# Nanobody mutations against a DjlA N-terminal domain protein

The target was a bacterial co-chaperone DjlA N-terminal domain-containing protein.

Target sequence: MRIFPKFRFAEVEDLNPQNILAGLLLAVKGQATNEVELMHLSSNLAGPQSDNYMVKADDLKRLIQTSTRILDNLGLDAFVEQASDILTDRQKLASLVTIMDVCMMENSLLEGEKAIFDKVREGFGISEDELRPFEEMLILKNESSIRLNVLPSSYNRAAEGFRSLV

Starting nanobody, numbered sequentially: QVQLQESGGGLVQAGGSLRLSCAASGTSIFFMVAGWYRQAPGKEREFVATINWVLETEYADSVKGRFTISRDNAKNTVYLQMNSLKPEDTAVYYCAVRKSYDIDNVYWGQGTQVTVSS

Co-folded model of the target and the binder:
Amino acid sequence: MRIFPKFRFAEVEDLNPQNILAGLLLAVKGQATNEVELMHLSSNLAGPQSDNYMVKADDLKRLIQTSTRILDNLGLDAFVEQASDILTDRQKLASLVTIMDVCMMENSLLEGEKAIFDKVREGFGISEDELRPFEEMLILKNESSIRLNVLPSSYNRAAEGFRSLV
Amino acid sequence: QVQLQESGGGLVQAGGSLRLSCAASGTSIFFMVAGWYRQAPGKEREFVATINWVLETEYADSVKGRFTISRDNAKNTVYLQMNSLKPEDTAVYYCAVRKSYDIDNVYWGQGTQVTVSS
């Protein structure tokens, strides 16, 4: 019994650049084991924020729910194919750069995440060479030697931080 | 690797209730779509209920209002509460899970028998 019987959900809503980015990020982070591992994504789904404009939590929740429903119905391959038809070249590149940024903030790209990222990049028709300058810029952006180091949350890491005050 | 273990089946009189459990091991069900299917003797396997990671649900028309699917991510377990059972609910019930983005790669349990006597 090789053919997957589809779990039925409501009809797929129309894709747009916002729910495409959300769905791609959810797919790349598909090894998540709890909601906390996905909460880091919310800041990447909203545009620039200011005192006069803030994206509401309910709007982000609705975006994630909608993207989940579409991804559940289509699967990754069909999702990427439709996304490629809808996004402009600039939006495709911006989406890939955003995904790379999210993965780099976690200080590693898991093997499964890399495979999904490459599938998205290939589906958008964007080469690794085209992304290389942006990858290099993101590495610079995340240079840790110019940042305050976060002490480990464990007792051992806390103890090491205390000793280094000498 | 991924293993699903169903439990909670058995014999029950019409109008009764049962709660099925599906305990997953070898993976987290957190970012998965989970579901229940059933198969009566001589019939094809049919959809019963599904739940995704954001707790959206769908039900077969024949079970709406009587069955409730739920999940407990901390216990890595999916449930099916079956109320107001009818003899036509008699079947082997199967748990299934897949990753939200991966519609082609479904993991199935071995099934648990539910028998509803009139």
């Amino acid at each position: 019994m090789r053919i997957f019987p589809k779990f039925r959900f409501a009809e797929v809503e129309d894709l747009n650049p916002q729910n495409i980015l959300a769905g791609l990020l959810l797919a790349v982070k598909g090894q998540a084991t709890n909601e906390v591992e996905l909460m880091h994504l919310s800041s990447n789904l909203a545009g620039p924020q200011s005192d006069n404009y803030m994206v509401k939590a309910d709007d982000l929740k609705r975006l994630i729910q909608t993207s989940t429903r579409i991804l559940d119905n289509l699967g990754l391959d069909a999702f990427v194919e439709q996304a490629s038809d809808i996004l402009t070249d600039r939006q495709k590149l911006a989406s890939l750069v955003t995904i790379m940024d999210v993965c780099m903030m976690e200080n590693s790209l898991l093997e499964g995440e890399k495979a999904i990222f490459d599938k998205v990049r290939e589906g958008f028709g964007i080469s690794e060479d085209e992304l290389r300058p942006f990858e290099e810029m993101l590495i610079l952006k995340n240079e840790s030697s110019i940042r305050l180091n976060v002490l480990p949350s464990s007792y051992n890491r806390a103890a090491e931080g205390f000793r280094s005050l000498v | 690797q991924v293993q699903l273990q169903e439990s909670g089946g058995g014999l029950v009189q019409a109008g009764g209730s049962l709660r099925l459990s599906c305990a997953a091991s070898g993976t987290s069900i957190f970012f998965m779509v989970a579901g229940w299917y059933r198969q009566a003797p001589g019939k094809e396997r049919e959809f019963v209920a599904t739940i995704n990671w954001v707790l959206e649900t769908e039900y077969a028309d024949s079970v709406k209002g009587r069955f409730t699917i739920s999940r407990d991510n901390a216990k890595n377990t999916v449930y099916l509460q079956m109320n107001s059972l009818k003899p036509e609910d008699t079947a082997v019930y199967y748990c299934a899970v897949r990753k939200s983005y991966d519609i082609d790669n479904v993991y199935w349990g071995q099934g648990t028998q539910v028998t509803v006597s009139s």

All structures here were modelled, so read every effect on binding as a prediction rather than a measurement.

## The CDRs and the target's helices

Ala34 to Val in CDR1, with Asn52 to Leu in CDR2, yielded a binder predicted to grip far less firmly than the starting design, the initial running best. Ala34 had made no consistent target contact, while Asn52 had touched target Phe9 and hydrogen-bonded to Asp72. Leucine cannot make that bond, but no reliable complex emerged to show which mutation mattered.

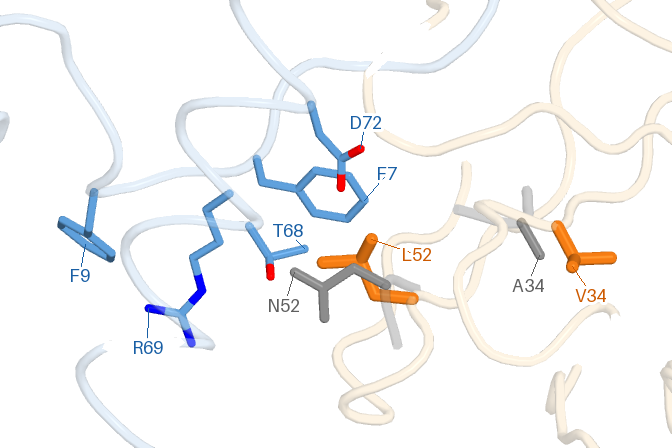
Asn52 to Leu and Ala34 to Val by target Phe9 and Asp72, with old side chains gray, new ones orange and target residues blue. Dashes in these pictures mark polar contacts in a single prediction; the discussion ignores those that don't recur across predictions.

Phe30 to Met in CDR1, plus Tyr101 to Ser in CDR3, was likely a major setback. Phe30 had covered target Ala32 through Glu35 and Leu38. Tyr101 had nestled among target Ala27, Gly30, Leu71, Leu76 and Ile116, with a backbone hydrogen bond to Leu76. Without both rings, the binder could not be placed convincingly.

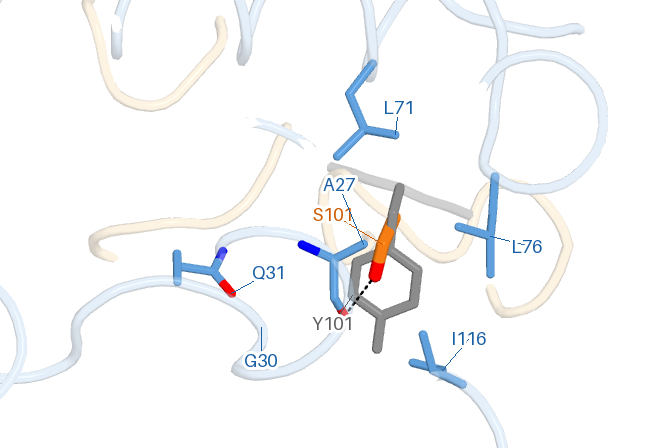
Tyr101 to Ser near target Ala27, Leu71, Leu76 and Ile116.

For Ser100 to Leu with Tyr101 to Val, both in CDR3, predicted affinity was far below the running best. The pair removed serine's hydrogen bond to target Asp72 along with the tyrosine ring, and the binding mode became uncertain.

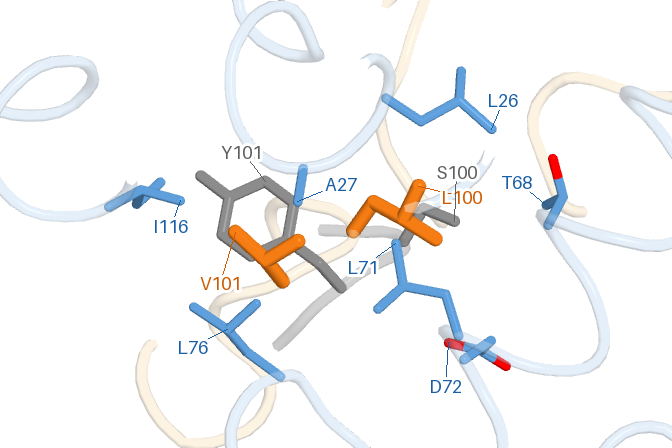
Ser100 to Leu and Tyr101 to Val near target Leu71, Asp72 and Leu76.

Carrying Tyr101 to Thr alone, the candidate was probably a weaker binder than the running best. It too lacked a dependable model, but it isolated the position: a short side chain presumably could not fill tyrosine's hydrophobic pocket.

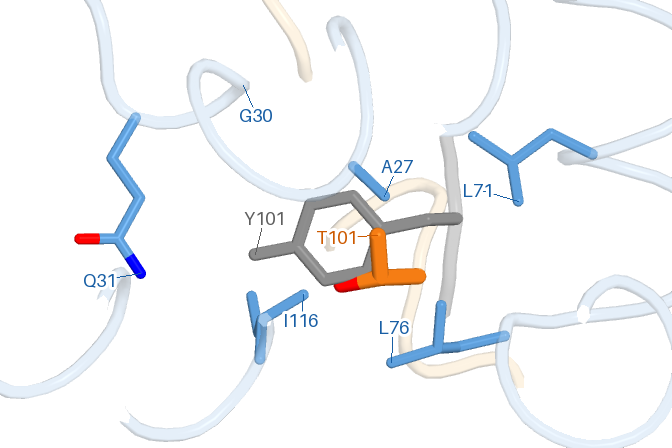
Tyr101 to Thr near target Ala27, Leu71, Leu76 and Ile116.

## The central face of the binder

Val33 to Thr in CDR1 gave a looser predicted grip than the running best. Valine had rested against target Asp72, whereas threonine touched Phe4 and Phe7. Binder Arg98 gained a salt bridge to Asp72, but Asn52 lost its hydrogen bond there, and Trp53 and Val54 lost some helix packing. The trade apparently did not pay.

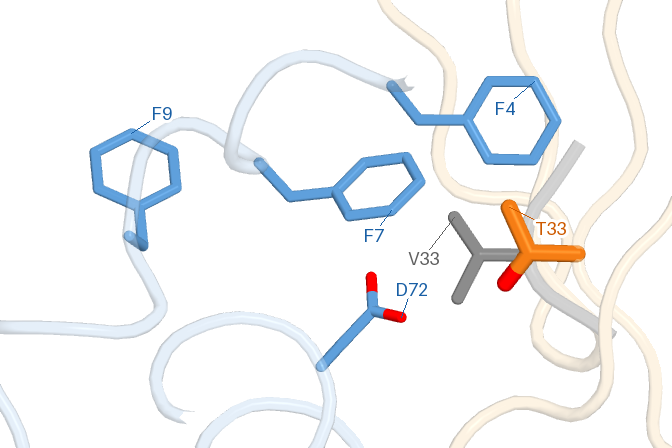
Val33 to Thr near target Phe4, Phe7 and Asp72.

Trp53 to Gln in CDR2 was likely a large step backward. The indole had packed against target Leu26, Leu38, Ile64 and Thr68 and hydrogen-bonded to Thr68. Glutamine left no credible complex, suggesting that polar groups could not substitute for that broad hydrophobic surface.

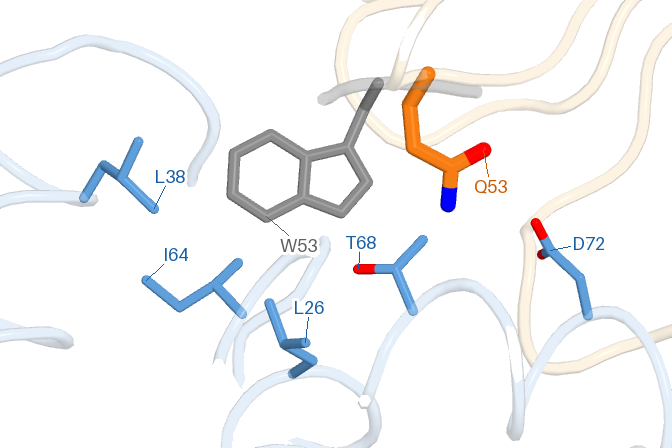
Trp53 to Gln near target Leu26, Leu38, Ile64 and Thr68.

With Phe31 to Leu and Val33 to Arg in CDR1, predicted affinity rose above the running best, and both mutations were carried forward. Leu31 still touched target Gly30 but traded Leu26 for Leu38. Arg33 lay against target Phe4 and Phe7, hydrogen-bonded to the Pro5 backbone and formed a salt bridge with Asp72. Binder Asn52, Trp53 and Val54 lost the same contacts as with threonine, so the new polar bonds may have compensated, although Leu31 could also have contributed.

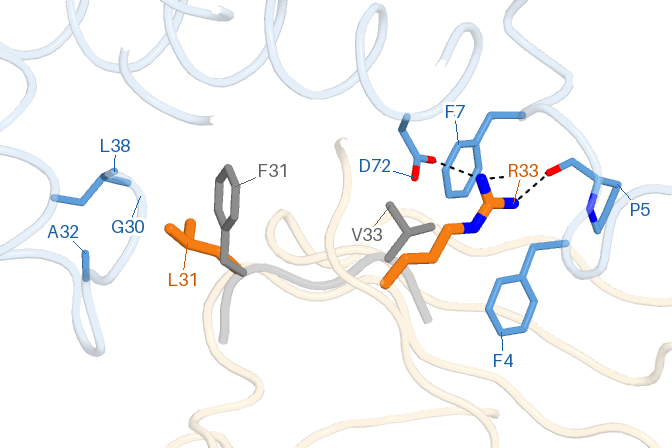
Val33 to Arg and Phe31 to Leu near target Phe4, Pro5, Phe7, Leu38 and Asp72.

Carrying Leu31 to Gly and Tyr101 to Ser, the next candidate probably bound much more weakly than the new running best. Glycine removed the side chain facing target Gly30 and Leu38, and serine again took away the pocket-filling ring. No trustworthy arrangement was found.

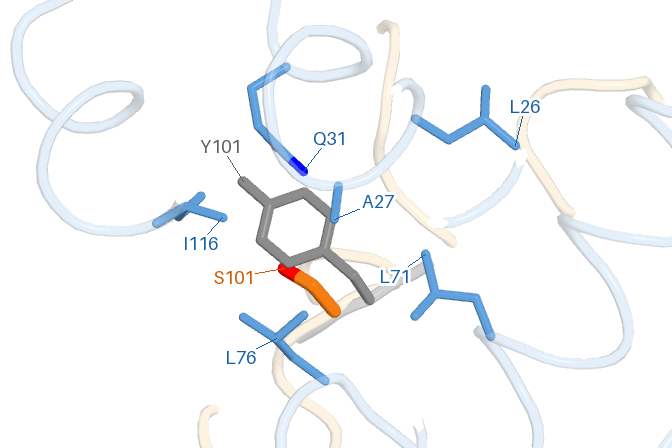
Tyr101 to Ser near target Ala27, Leu71, Leu76 and Ile116.

## CDR1 and CDR2 along the target's loops

Thr50 to Tyr in CDR2 yielded a binder expected to hold on far less firmly than the running best. Threonine had touched target Phe4. Tyrosine also reached Phe7, but binder Arg33 lost its contact there, so the ring may have crowded a useful neighbor.

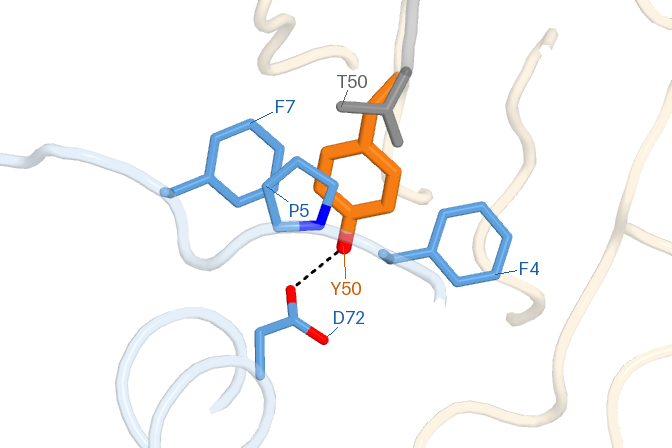
Thr50 to Tyr near target Phe4, Pro5 and Phe7.

Arg33 to Phe was likely a severe setback. Phenylalanine still packed against target Phe4, Phe7 and Asp72, but offered neither the hydrogen bond to Pro5 nor the salt bridge. That pointed to arginine's charged tip as its key feature.

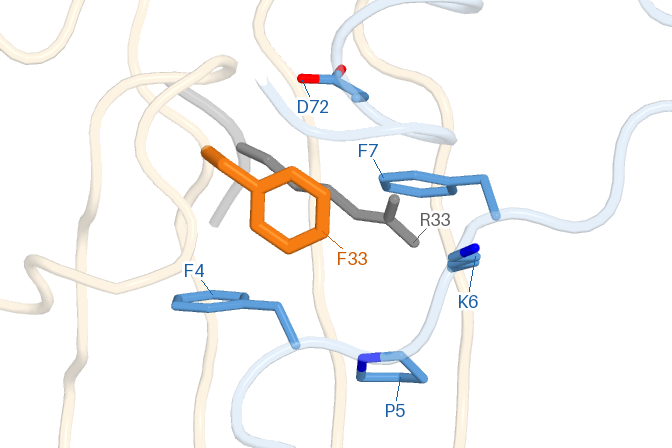
Arg33 to Phe near target Phe4, Pro5, Phe7 and Asp72.

For Glu58 to Leu in CDR2, computed affinity was higher than the running best, and the mutation was kept. Glutamate had touched target Phe7 and held Arg8 through a salt bridge and a backbone hydrogen bond. Leucine gave up Arg8 and packed against Pro5 and Phe7. Burying those nonpolar rings was plausibly worth more than the ion pair.

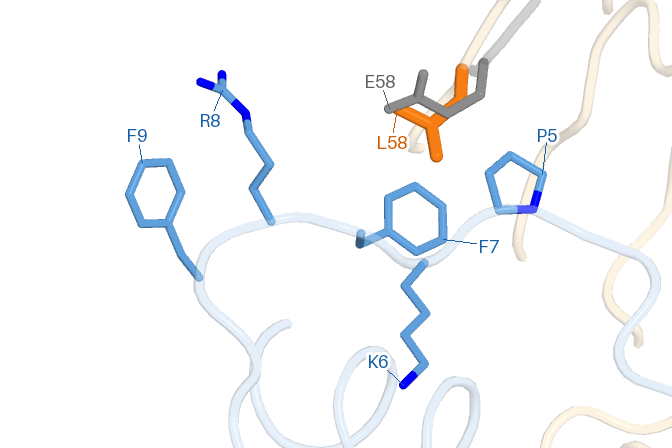
Glu58 to Leu near target Pro5, Phe7 and Arg8.

With Phe30 to Leu, the binder was probably weaker than the running best. Leucine retained target Thr33, Asn34 and Leu38 but lost Ala32 and Glu35, apparently covering too little of that patch.

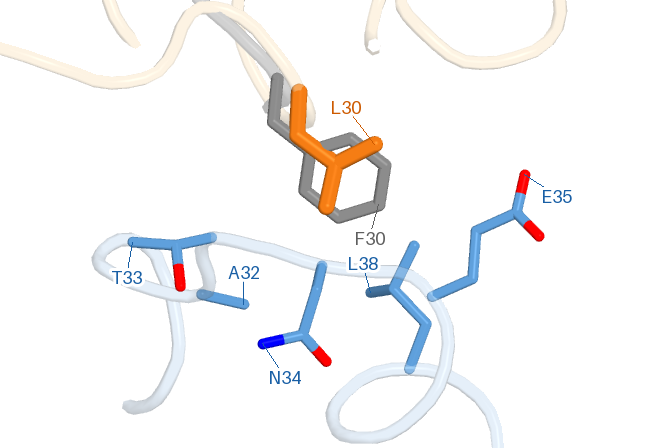
Phe30 to Leu near target Ala32 through Glu35 and Leu38.

Thr50 to Ile produced a much looser predicted grip than the running best. Isoleucine kept threonine's contacts with target Phe4 and Pro5 and added Phe7, while Phe4 exchanged binder Tyr37 for Val106. The contacts alone did not explain so large a drop, though with tyrosine it suggested limited room here.

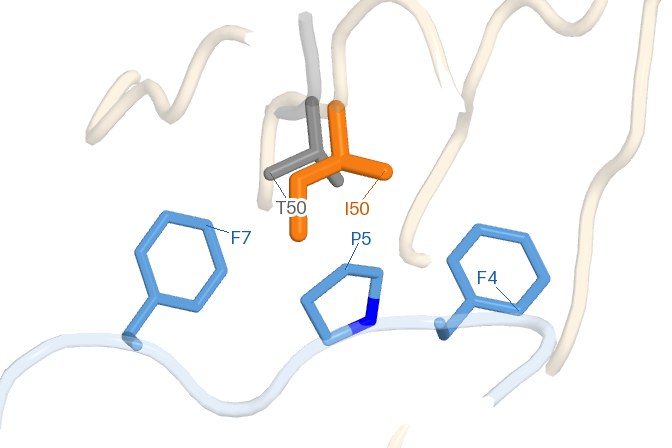
Thr50 to Ile near target Phe4, Pro5 and Phe7.

Arg33 to Lys with Leu58 to Gly was likely a step backward. Lysine touched target Phe4 and Asp72 but lost Phe7 and both of arginine's polar bonds, while glycine only grazed Phe7. Binder Arg98 also lost its salt bridge to Asp72, although Ser100 regained a hydrogen bond there. Either mutation could have been responsible.

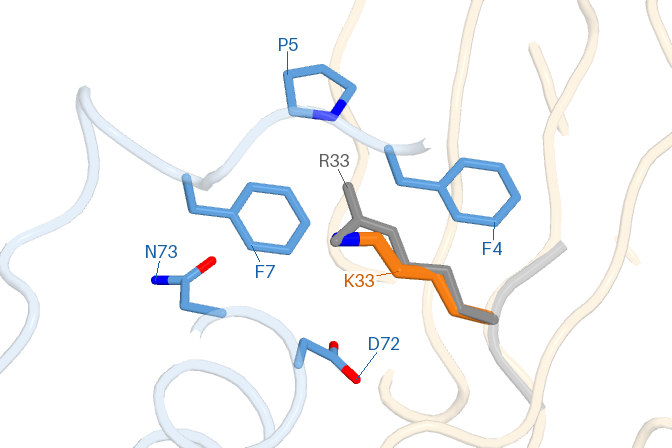
Arg33 to Lys near target Phe4, Pro5, Phe7 and Asp72.

## CDR3 and the hydrophobic pocket

For Tyr101 to Asp, predicted affinity fell far below the running best. Aspartate preserved the backbone hydrogen bond to target Leu76 and still touched Ala27 and Leu71, but lost the packing against Leu76 and Ile116. The backbone bond seemed insufficient with a short, charged side chain in a greasy pocket.

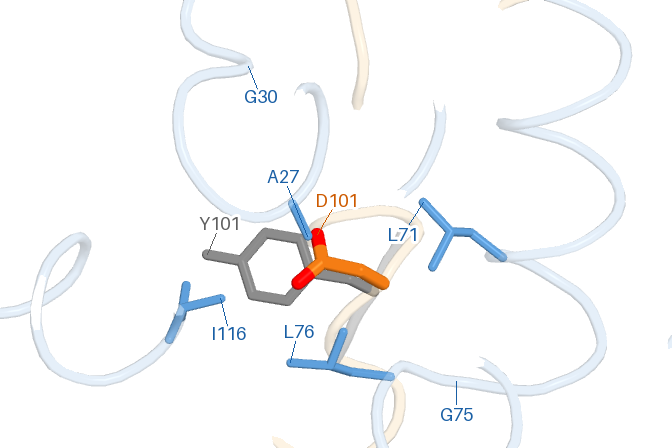
Tyr101 to Asp near target Ala27, Leu71, Leu76 and Ile116.

Carrying Ser100 to Arg, the candidate was probably a far weaker binder than the running best. Serine had only brushed target Leu71 and Asp72. Despite that nearby acid, arginine gave no convincing complex, perhaps because its charge faced mostly nonpolar surroundings.

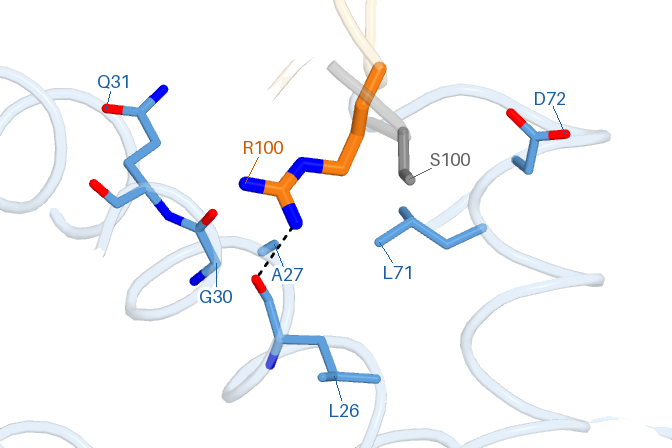
Ser100 to Arg near target Leu26, Leu71 and Asp72.

Ser100 to Phe yielded a binder predicted to grip more firmly than the running best, and it was kept. The ring packed against target Leu26, Thr68 and Leu71, apparently filling hydrophobic space that serine had left open. This came even though binder Arg98 moved close to the like-charged target Arg2. The earlier leucine at position 100 had been no fair test of hydrophobicity, since Tyr101 was replaced with it.

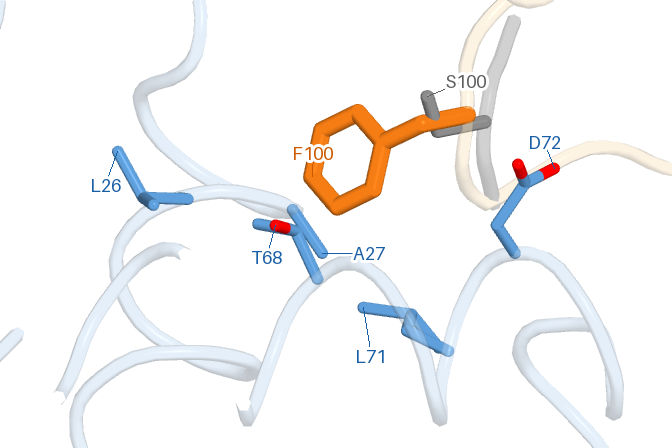
Ser100 to Phe near target Leu26, Thr68 and Leu71.

## What this target wants from a binder

The overall best design combined Phe31 to Leu, Val33 to Arg, Glu58 to Leu and Ser100 to Phe. Its interface was modelled with confidence, and it was predicted to bind far better than the start.

Final sequence: QVQLQESGGGLVQAGGSLRLSCAASGTSIFLMRAGWYRQAPGKEREFVATINWVLETLYADSVKGRFTISRDNAKNTVYLQMNSLKPEDTAVYYCAVRKFYDIDNVYWGQGTQVTVSS

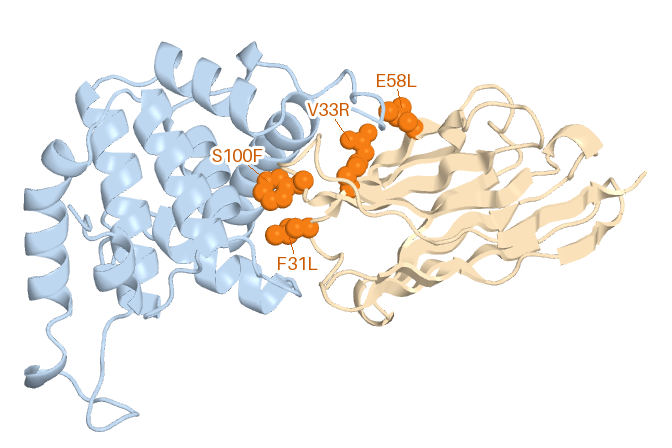
The final complex, with the target pale blue, the binder pale orange and side chains that differ from the start as orange spheres.

The predictions favored aromatic side chains against the target's helical face: binder Phe30 over Ala32 through Glu35 and Leu38, Trp53 against Leu38, Ile64 and Thr68, Phe100 against Leu26 and Leu71, and Tyr101 in the pocket lined by Leu76 and Ile116. Along the target's N-terminal loop, they favored binder Arg33 linking the Pro5 backbone to Asp72, a compact Thr50, and a nonpolar Leu58 over Pro5 and Phe7. Leu31 fitted this design but was never tested alone.

They disfavored shrinking the aromatics at binder positions 30, 53 and 101, putting charge at 100 or 101, enlarging 50, and giving up arginine's polar bonds at 33.